Engineer: The target is a pentapeptide repeat protein from Oscillatoriales, and the binder is a nanobody. Residues are numbered straight along each chain, not by an antibody scheme.
Target sequence: MKANGSKKSFFINLKGADLTNANLAGINLGKADLEHAIFEGANLQDADFSQVRNLRVSQIKQAVNWQSARYHQSLQQELGIANY
Starting nanobody, the first template: QVQLVESGGGLVQAGGSLRLSCAASGATFRPIHMTWFRQAPGKEREFVAAVIWSNGSTTYLPSVKGRFTISRDNAKNTVYLQMSSLKPEDTAVYYCGGLAIDLRTGNLNFDYWGQGTQVTVSS

Folding the sequences together gives this model.
């Protein structure tokens, strides 16, 4: 059994969602709205946040392995991650 | 493992009301974002409503906004869909699903669907 989000639901609303200690390794949340989502202790290893919306440095730095994830270019600059 | 079971469907006249339930069993999980979808015969699955578990924030398909209410019971890990002012166009199998954290592994990517519950609205 598998949930199938429609092609129209790429913009998942996760504002304020509690992702504390979640294993998000390799996850791709598309253009999800992550405003105020809580990432304390979450594992971001290789996650793809390049298209997410409203994500802030303060949220990211609460997580572990955040340096290996992908981010939008402007957020990379705020985080101090080298451009490649 | 998590099993989602939808219930509360049935046959109802246009203008009527139904309350759907979706309960989880079989495993320990923490819901993050729980969703109702529907699928009419010959059509693709359509988003209906969703709730963010931590704060109760809701999102609705525009055509059901004001008529349907999604809610949750945190103590029972149960999500509900209160449907009112039902129209024949609401006829479909309704499924619940969502994102949850498996508390044993910490993994987020539970994307489970139940068997669905039939809602039939007669004119």

Analyst: The structures and the binding outcomes discussed here all come from computation; none of them has been measured.

Engineer: The first candidate carries two edits, H33→V in CDR1 and I101→L in CDR3. How does the pair look for binding?

Analyst: Poor; binding is predicted to deteriorate. In the template, H33 packs against the target's I12 and L14, while I101 rests on the target's A22. With both edits in, the model cannot place either new side chain reliably. Valine is smaller than histidine and has no ring, which may cost contact at position 33, but the two edits came together, so neither can be blamed alone. The template stays as it is.

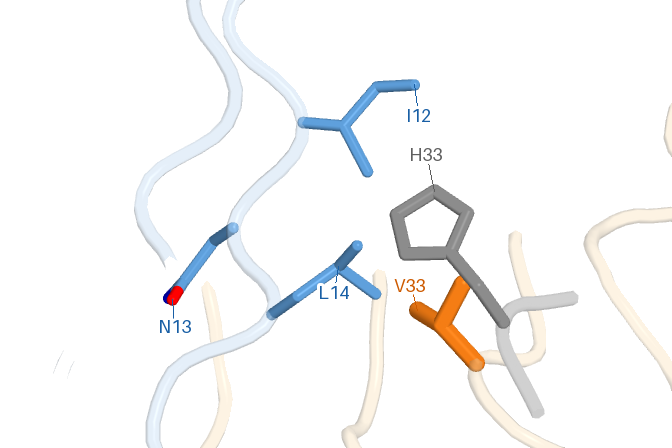
H33→V in close-up, with the old side chain in gray, the new one in orange, and the target's I12, N13 and L14 in blue. Here and below, any dashes link polar atoms that lie close in one sampled model; the discussion ignores those that don't recur across predictions.

Engineer: Suppose someone swapped in I52→A, in CDR2. Would that be an upgrade for binding?

Analyst: No, a downgrade, by the predictions. I52 lies across four target residues, N13, L14, K15 and A17. Alanine keeps only a stub of that side chain, and its position in the model is not dependable. The likely reason is size: too little side chain is left to cover the same surface. I52 stays in the template.

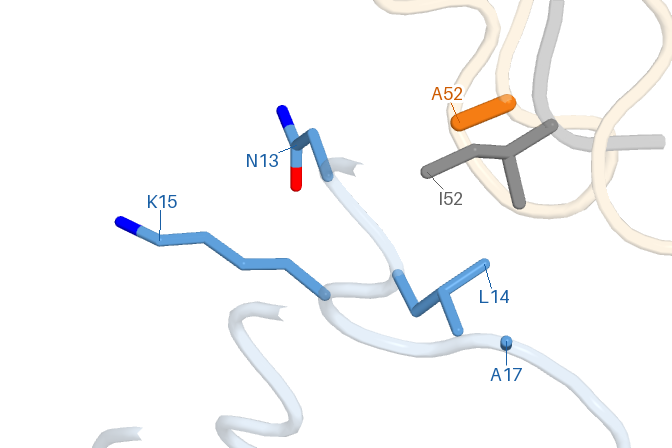
I52→A in close-up, with the target's N13, L14, K15 and A17.

Engineer: Back to CDR1, with H33→W on its own. Is it an upgrade?

Analyst: No, more of a sidegrade in predicted binding. W33 packs on the same two target residues as H33 did, I12 and L14. Elsewhere, the binder's T59 picks up a hydrogen bond to the target's N13. A large aromatic ring evidently fits here, but fitting is not the same as gaining, and the modelled contacts at position 33 itself are unchanged in kind. The template keeps H33.

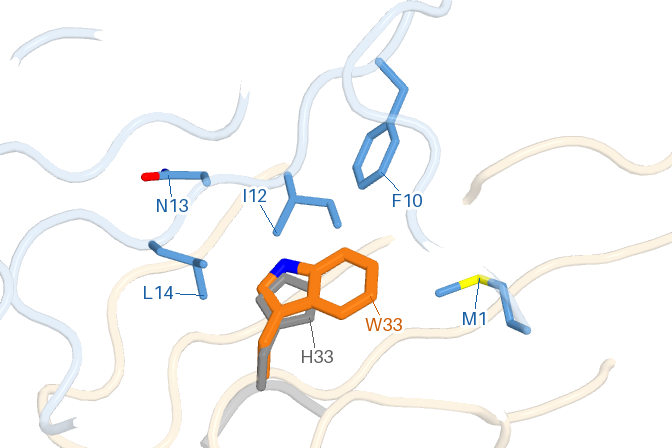
H33→W in close-up, with the target's M1, F10, I12, N13 and L14.

Engineer: Now a glycine in CDR3. How does G106→R look for binding?

Analyst: Promising: binding is predicted to improve. G106 has no side chain to offer, and its one contact is a backbone-to-backbone hydrogen bond with the target's N23. R106 keeps that bond and adds a long side chain that packs on the target's N21. Nearby, the binder's F110 now packs on the target's I27 and L29. A plausible reading is that the edit adds contact surface without giving up the backbone bond. G106→R is carried forward into the template.

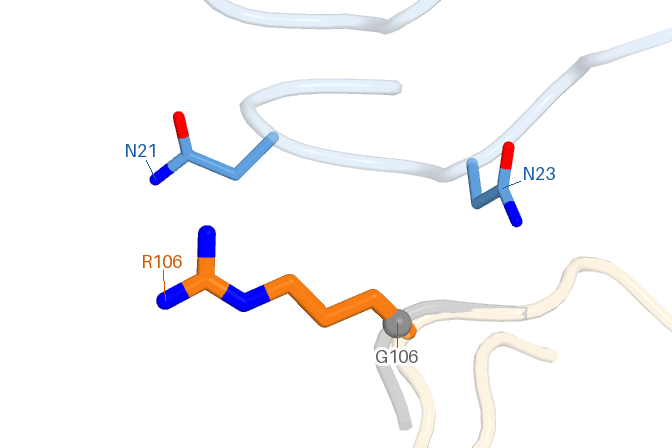
G106→R in close-up, with the target's N21 and N23.

Engineer: On that new template, suppose someone swapped in two CDR2 edits, N55→G and T59→A. Would that be an upgrade for binding?

Analyst: No, a downgrade is expected. The side chain of N55 makes a hydrogen bond to the backbone of the target's K15, and T59 has only a slight contact with N13. Glycine has no side chain with which to make the N55 bond, and alanine lacks threonine's hydroxyl. Neither replacement settles into a trustworthy position. Losing the K15 bond is a reasonable suspect, though the pair was never separated. Both edits are dropped.

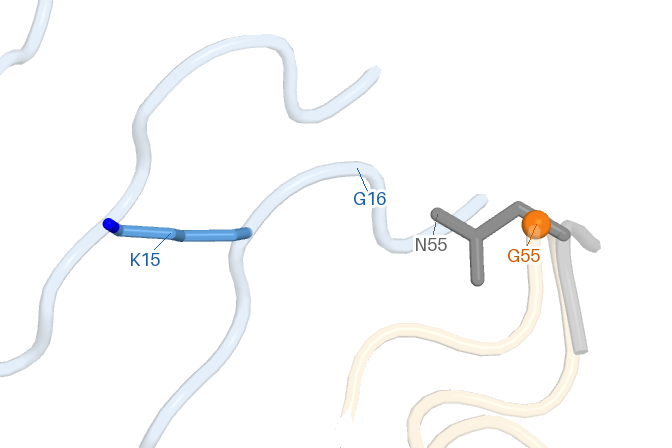
N55→G in close-up, with the target's K15 and G16.

Engineer: Position 52 again, with a milder change: is I52→L an upgrade?

Analyst: No, a downgrade in the predictions. L52 still packs on the target's N13, L14 and K15, but it no longer reaches A17. The neighbouring N55 also loses its hydrogen bond to the K15 backbone. Leucine is as greasy as isoleucine and about the same size, so the difference probably lies in shape: the side chain branches at a different point. I52 remains.

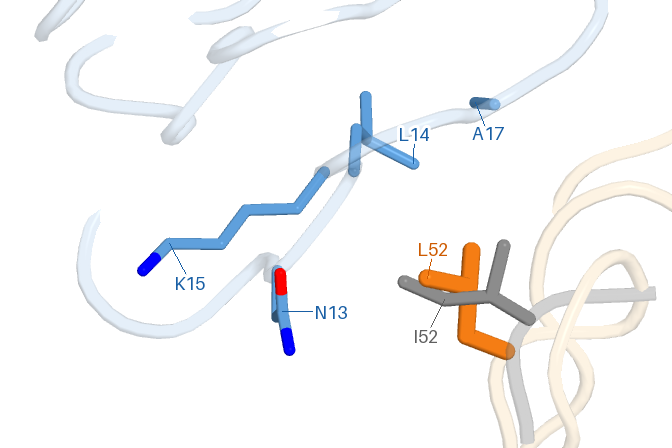
I52→L in close-up, with the target's N13, L14, K15 and A17.

Engineer: The template now has R106, so H33→W can be asked about afresh. How does it look for binding?

Analyst: Unremarkable, with predicted binding unchanged. This time W33 packs on the target's F10 as well as I12 and L14, and T59 again gains a hydrogen bond to N13. The extra aromatic neighbour looks favorable, yet the computed outcome doesn't move, and the contacts don't say why. H33 stays in the template.

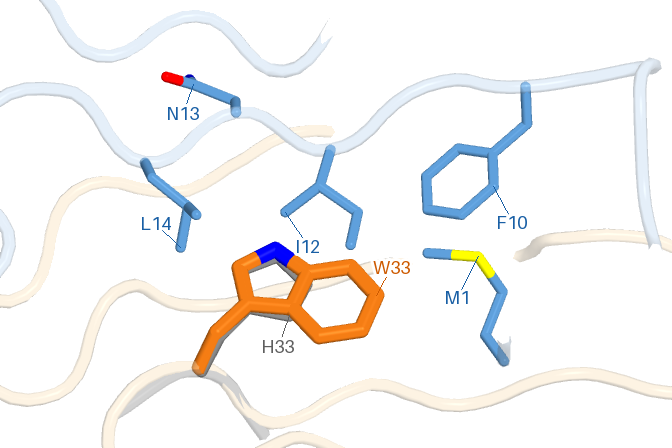
H33→W in close-up on the R106 template, with the target's M1, F10, I12, N13 and L14.

Engineer: Suppose someone swapped in H33→W together with I52→T, pairing CDR1 with CDR2. Would that be an upgrade for binding?

Analyst: Yes, an upgrade, as modelled. W33 packs on the target's F10, I12 and L14, just as it did alone. T52 gives up the broad greasy contact of I52; it packs on L14 only, but its side chain makes a hydrogen bond to the backbone of N13. The binder's S57 also gains a hydrogen bond to N13, while R30 loses one to the backbone of T20. Since H33→W alone made no difference on this template, the gain seems to depend on threonine, whether by itself or through the pairing; I52→T was not tried alone. Threonine's polar hydroxyl may be what alanine and leucine lacked. Both edits join the template.

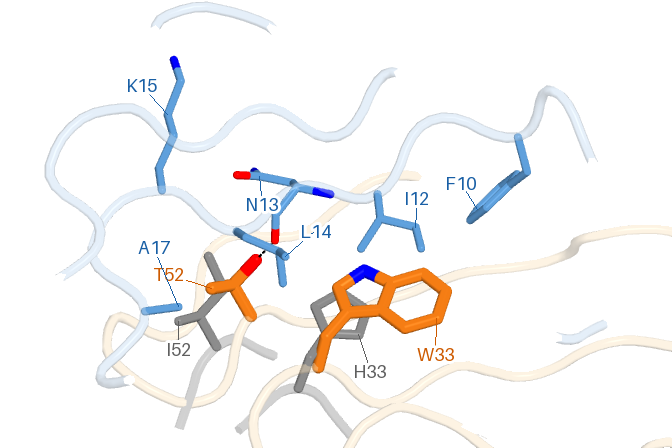
H33→W and I52→T in close-up, with the target's F10, I12, N13, L14, K15 and A17.

Engineer: Next come R30→H in CDR1 and S54→D in CDR2. Is the pair an upgrade?

Analyst: No, a large downgrade is predicted. R30 forms a salt bridge with the target's D18 and a hydrogen bond to that residue's backbone. S54 makes a hydrogen bond to the backbone of G16. Neither H30 nor D54 can be positioned with any assurance. Histidine carries a weaker positive charge than arginine, and aspartate brings a negative charge into a region that already holds D18, so both could hurt. The candidate cannot tell them apart, and the template is unchanged.

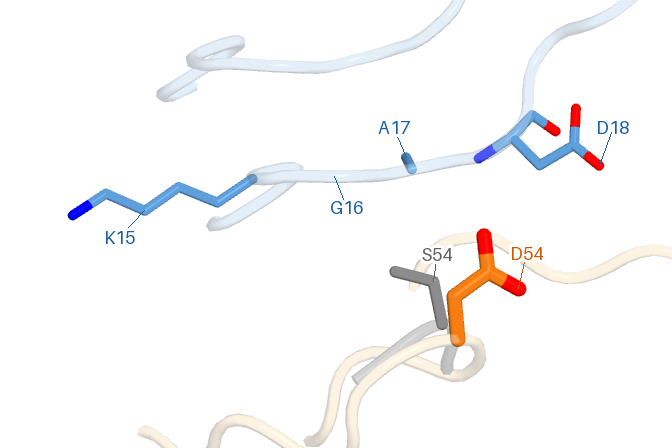
S54→D in close-up, laid onto the earlier design's pose, with the target's K15, G16, A17 and D18.

Engineer: A gentler change at the same CDR2 position: how does S54→T look for binding?

Analyst: Unremarkable; binding is predicted to hold steady. The hydrogen bond from S54 to the G16 backbone disappears, and T54 packs against G16 instead. Threonine keeps the hydroxyl and adds a methyl group, so one modest contact may simply stand in for another. S54 stays.

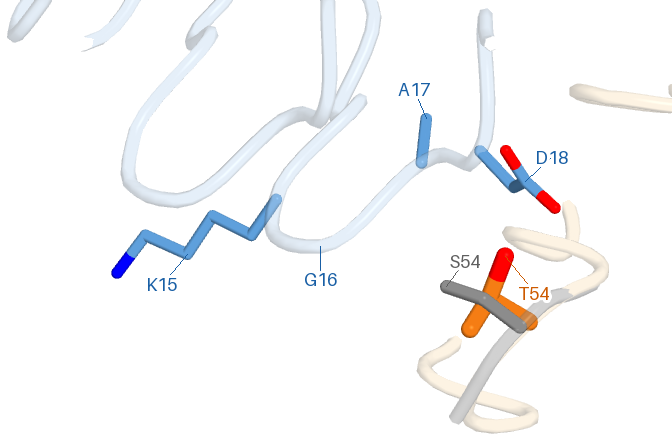
S54→T in close-up, with the target's K15, G16, A17 and D18.

Engineer: Suppose someone swapped in R30→L in CDR1 and N107→F in CDR3. Would that be an upgrade for binding?

Analyst: No, a severe downgrade by the predictions. Leucine has no charge with which to answer the target's D18. N107 makes a hydrogen bond to the target's N23, and phenylalanine's side chain cannot form that kind of bond. The model finds no dependable placement for either newcomer. Each loss is a credible cause, but they arrived together, so the blame stays shared. Neither is kept.

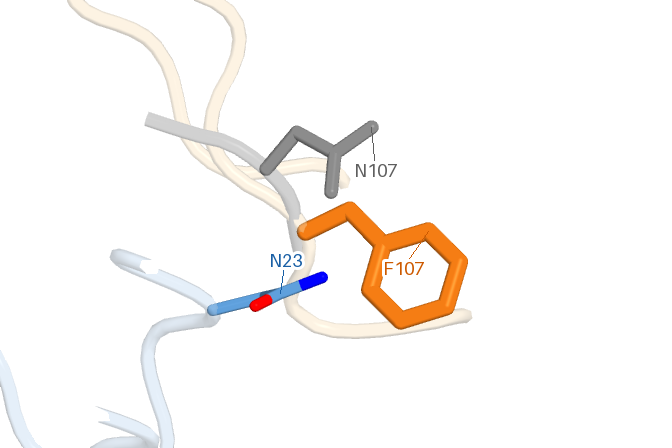
N107→F in close-up, with the target's N23.

Engineer: Also in CDR3, is F110→D an upgrade?

Analyst: No, more of a sidegrade in computed binding. In the current template F110 packs on the target's K2 and A3. D110 shifts to M1 and K2, and its backbone forms a hydrogen bond with the backbone of M1. Other contacts vanish: T52 with L14, N55 with the K15 backbone, and L108 with L19. That list of losses would suggest a worse result, so the contacts don't fully account for the tie. Aspartate's negative charge beside the positively charged K2 may compensate in part. F110 stays.

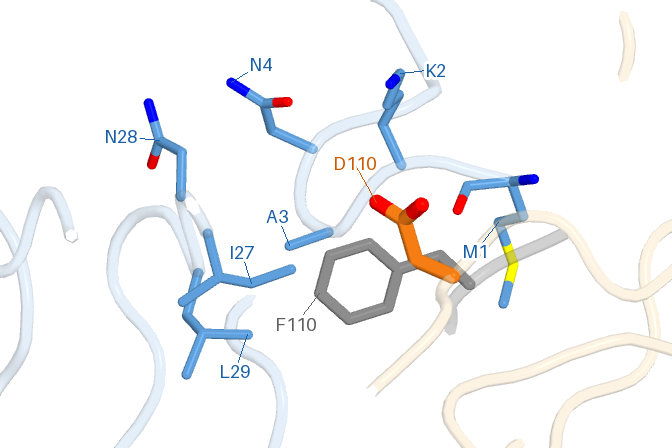
F110→D in close-up, with the target's M1, K2, A3, N4, I27, N28 and L29.

Engineer: One residue along, at the end of CDR3, how does D111→I look for binding?

Analyst: Promising: binding is expected to improve. The contacts give little explanation, though. Neither D111 in the current template nor I111 holds a lasting contact with the target. Elsewhere, the binder's L99 gains packing on L29, while R30 loses its salt bridge with D18 and T52 its packing on L14. The benefit may be indirect, but that is a guess. D111→I enters the template, alongside W33, T52 and R106.

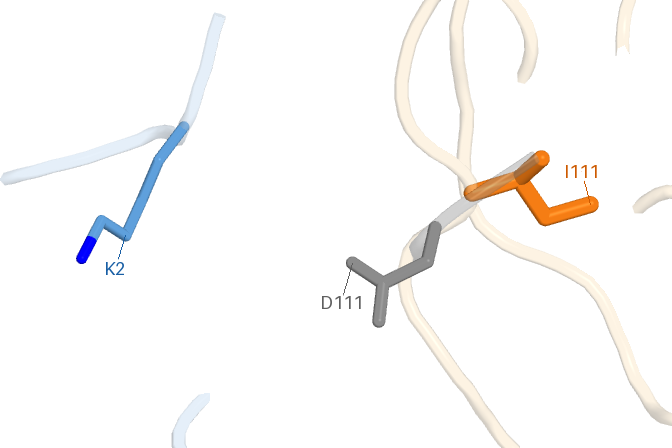
D111→I in close-up, with the target's K2.

Engineer: Suppose someone swapped in W33→V on this template. Would that be an upgrade for binding?

Analyst: No, a steep downgrade is predicted. W33 packs on the target's F10, I12 and L14; V33 holds on to L14 alone. F110 also loses its packing on I12, and a hydrogen bond to N13 passes from S57 to T59. With a single edit, the inference is cleaner: valine is too small to fill the space the tryptophan ring occupies. W33 stays.

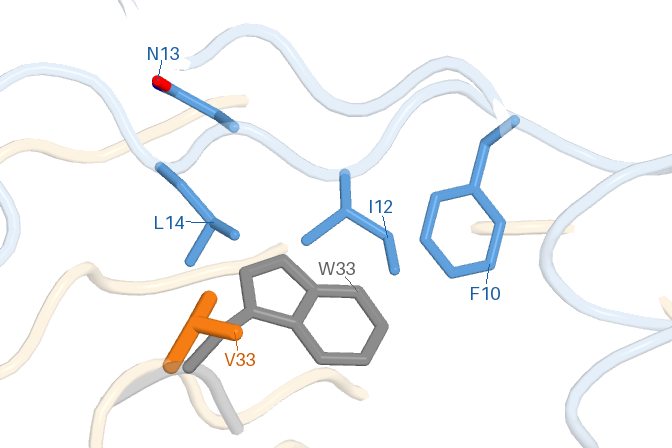
W33→V in close-up, with the target's F10, I12, N13 and L14.

Engineer: Is R106→K an upgrade?

Analyst: No, more of a sidegrade, according to the predictions. The backbone-to-backbone hydrogen bond with the target's N23 survives intact. Lysine is also long and positively charged, so the exchange probably preserves most of what matters in this part of CDR3. The template keeps R106.

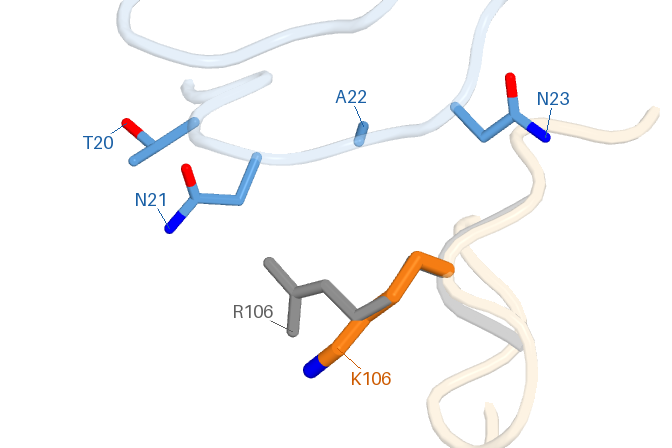
R106→K in close-up, with the target's T20, N21, A22 and N23.

Engineer: In CDR2 once more, how does S54→K look for binding?

Analyst: Unremarkable, with no predicted change. On this template S54 only grazes the target's K15, G16 and A17, and K54 has equally light contact with G16 and D18. A positive charge near D18 sounds attractive, but the model shows no salt bridge between them, which fits the flat result. S54 stays.

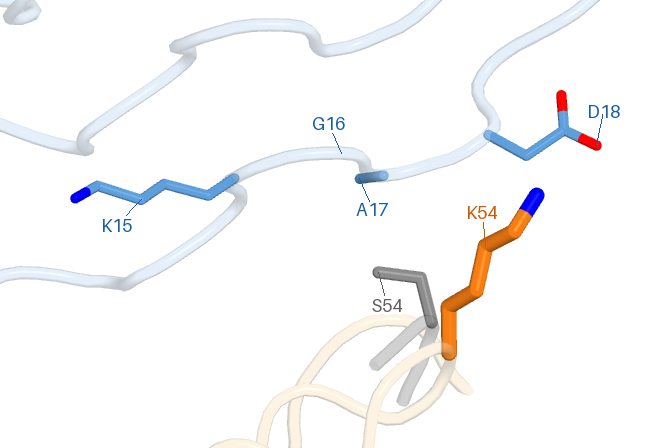
S54→K in close-up, with the target's K15, G16, A17 and D18.

Engineer: Suppose someone swapped in F110→L. Would that be an upgrade for binding?

Analyst: No, a downgrade in the modelled outcome. F110 packs on the target's I12, whereas L110 has just a faint contact with M1. L99 moves in to pack on I12, but L108 loses L19. The missing aromatic ring may explain the drop. That reading needs caution, because F110→D also removed the ring and came out level, albeit on an earlier template with D111. F110 stays.

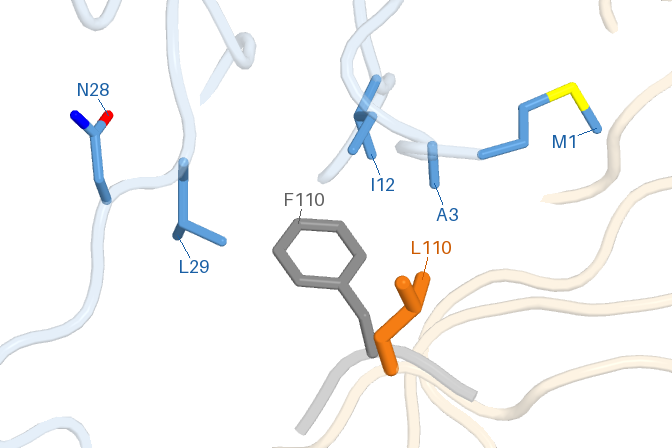
F110→L in close-up, with the target's M1, A3, I12, N28 and L29.

Engineer: R30→H returns, now joined by I111→Y in CDR3. Is that an upgrade?

Analyst: No, a downgrade is predicted. R30 makes a hydrogen bond to the backbone of the target's D18, and H30 holds no lasting contact at all. Position 111 has none before or after. The lost R30 bond is therefore the visible change, and histidine's shorter side chain may be why, but tyrosine's share remains unknown. Both edits are set aside.

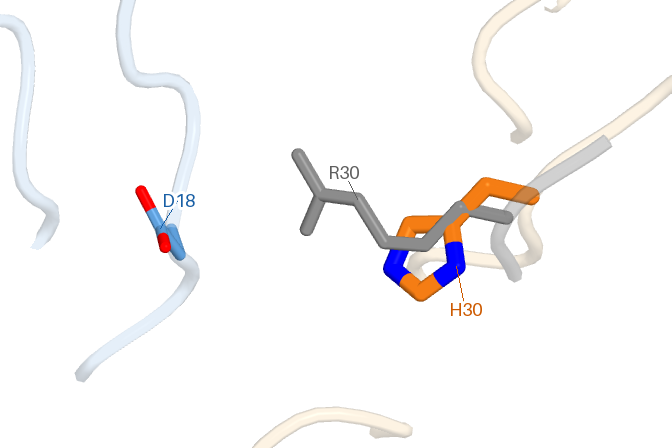
R30→H in close-up, with the target's D18.

Engineer: How does W33→V combined with N55→D, across CDR1 and CDR2, look for binding?

Analyst: Poor; binding is predicted to deteriorate sharply. W33's packing on F10, I12 and L14 shrinks to I12 alone for V33. Position 55 grazes K15 both before and after. W33→V alone brought a similarly large predicted loss, so the small side chain could account for most of this one, while the effect of N55→D stays unresolved. The template is unchanged.

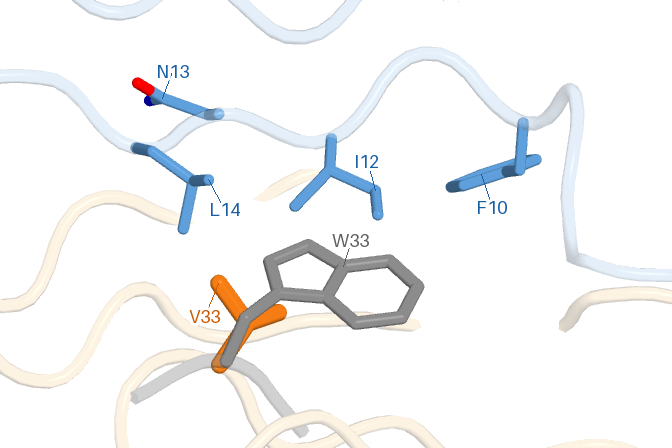
W33→V in close-up, with the target's F10, I12, N13 and L14.

Engineer: Which design stands as the best overall, then?

Analyst: The current template, which differs from the starting nanobody by H33→W, I52→T, G106→R and D111→I. Its predicted binding is far better than the starting design's.
Best design: QVQLVESGGGLVQAGGSLRLSCAASGATFRPIWMTWFRQAPGKEREFVAAVTWSNGSTTYLPSVKGRFTISRDNAKNTVYLQMSSLKPEDTAVYYCGGLAIDLRTRNLNFIYWGQGTQVTVSS

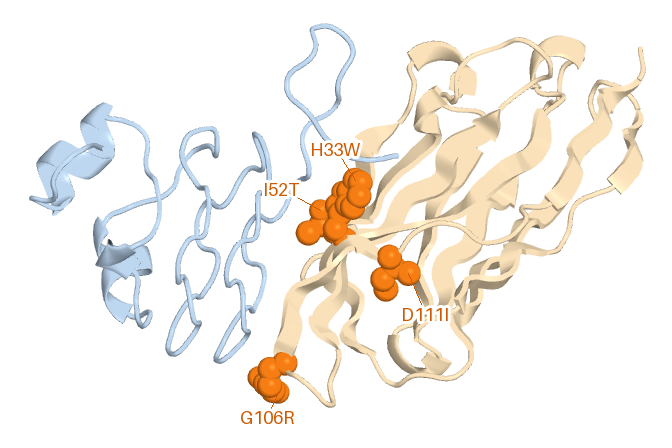
The whole final complex, with the target in pale blue, the binder in pale orange, and the side chains that differ from the start as orange spheres.

Engineer: What does this target want from a binder?

Analyst: The predictions favor a large aromatic side chain at position 33, set against the target's greasy patch of F10, I12 and L14. Tryptophan did no better than histidine by itself, but once it was in the improved template, cutting it to valine was costly. At position 52 they favor threonine, which bonds to the N13 backbone, over alanine or leucine; its benefit was seen only alongside W33.

Position 30 is best left as arginine, facing D18. Histidine and leucine both accompanied losses there, though always with a second edit. At 106, a long, positively charged side chain suits the site, and arginine and lysine look interchangeable. N107, bonded to N23, is worth keeping, although its only replacement, phenylalanine, was tested together with R30→L.

Around these, I32 packs on L19, I101 on A22, and L108 on L19, L24 and I27, which argues for keeping that side of the interface greasy. Phenylalanine is the safer choice at 110, with mixed evidence. Isoleucine is favored over aspartate at 111, for reasons the contacts don't show.

Position 54 tolerates serine, threonine or lysine; aspartate appeared only in a poor pair. Position 55 is less certain, since glycine and aspartate were each tested with another edit. What to avoid, above all, is shrinking the side chain at 33, and then giving up the arginine at 30 without a strong reason.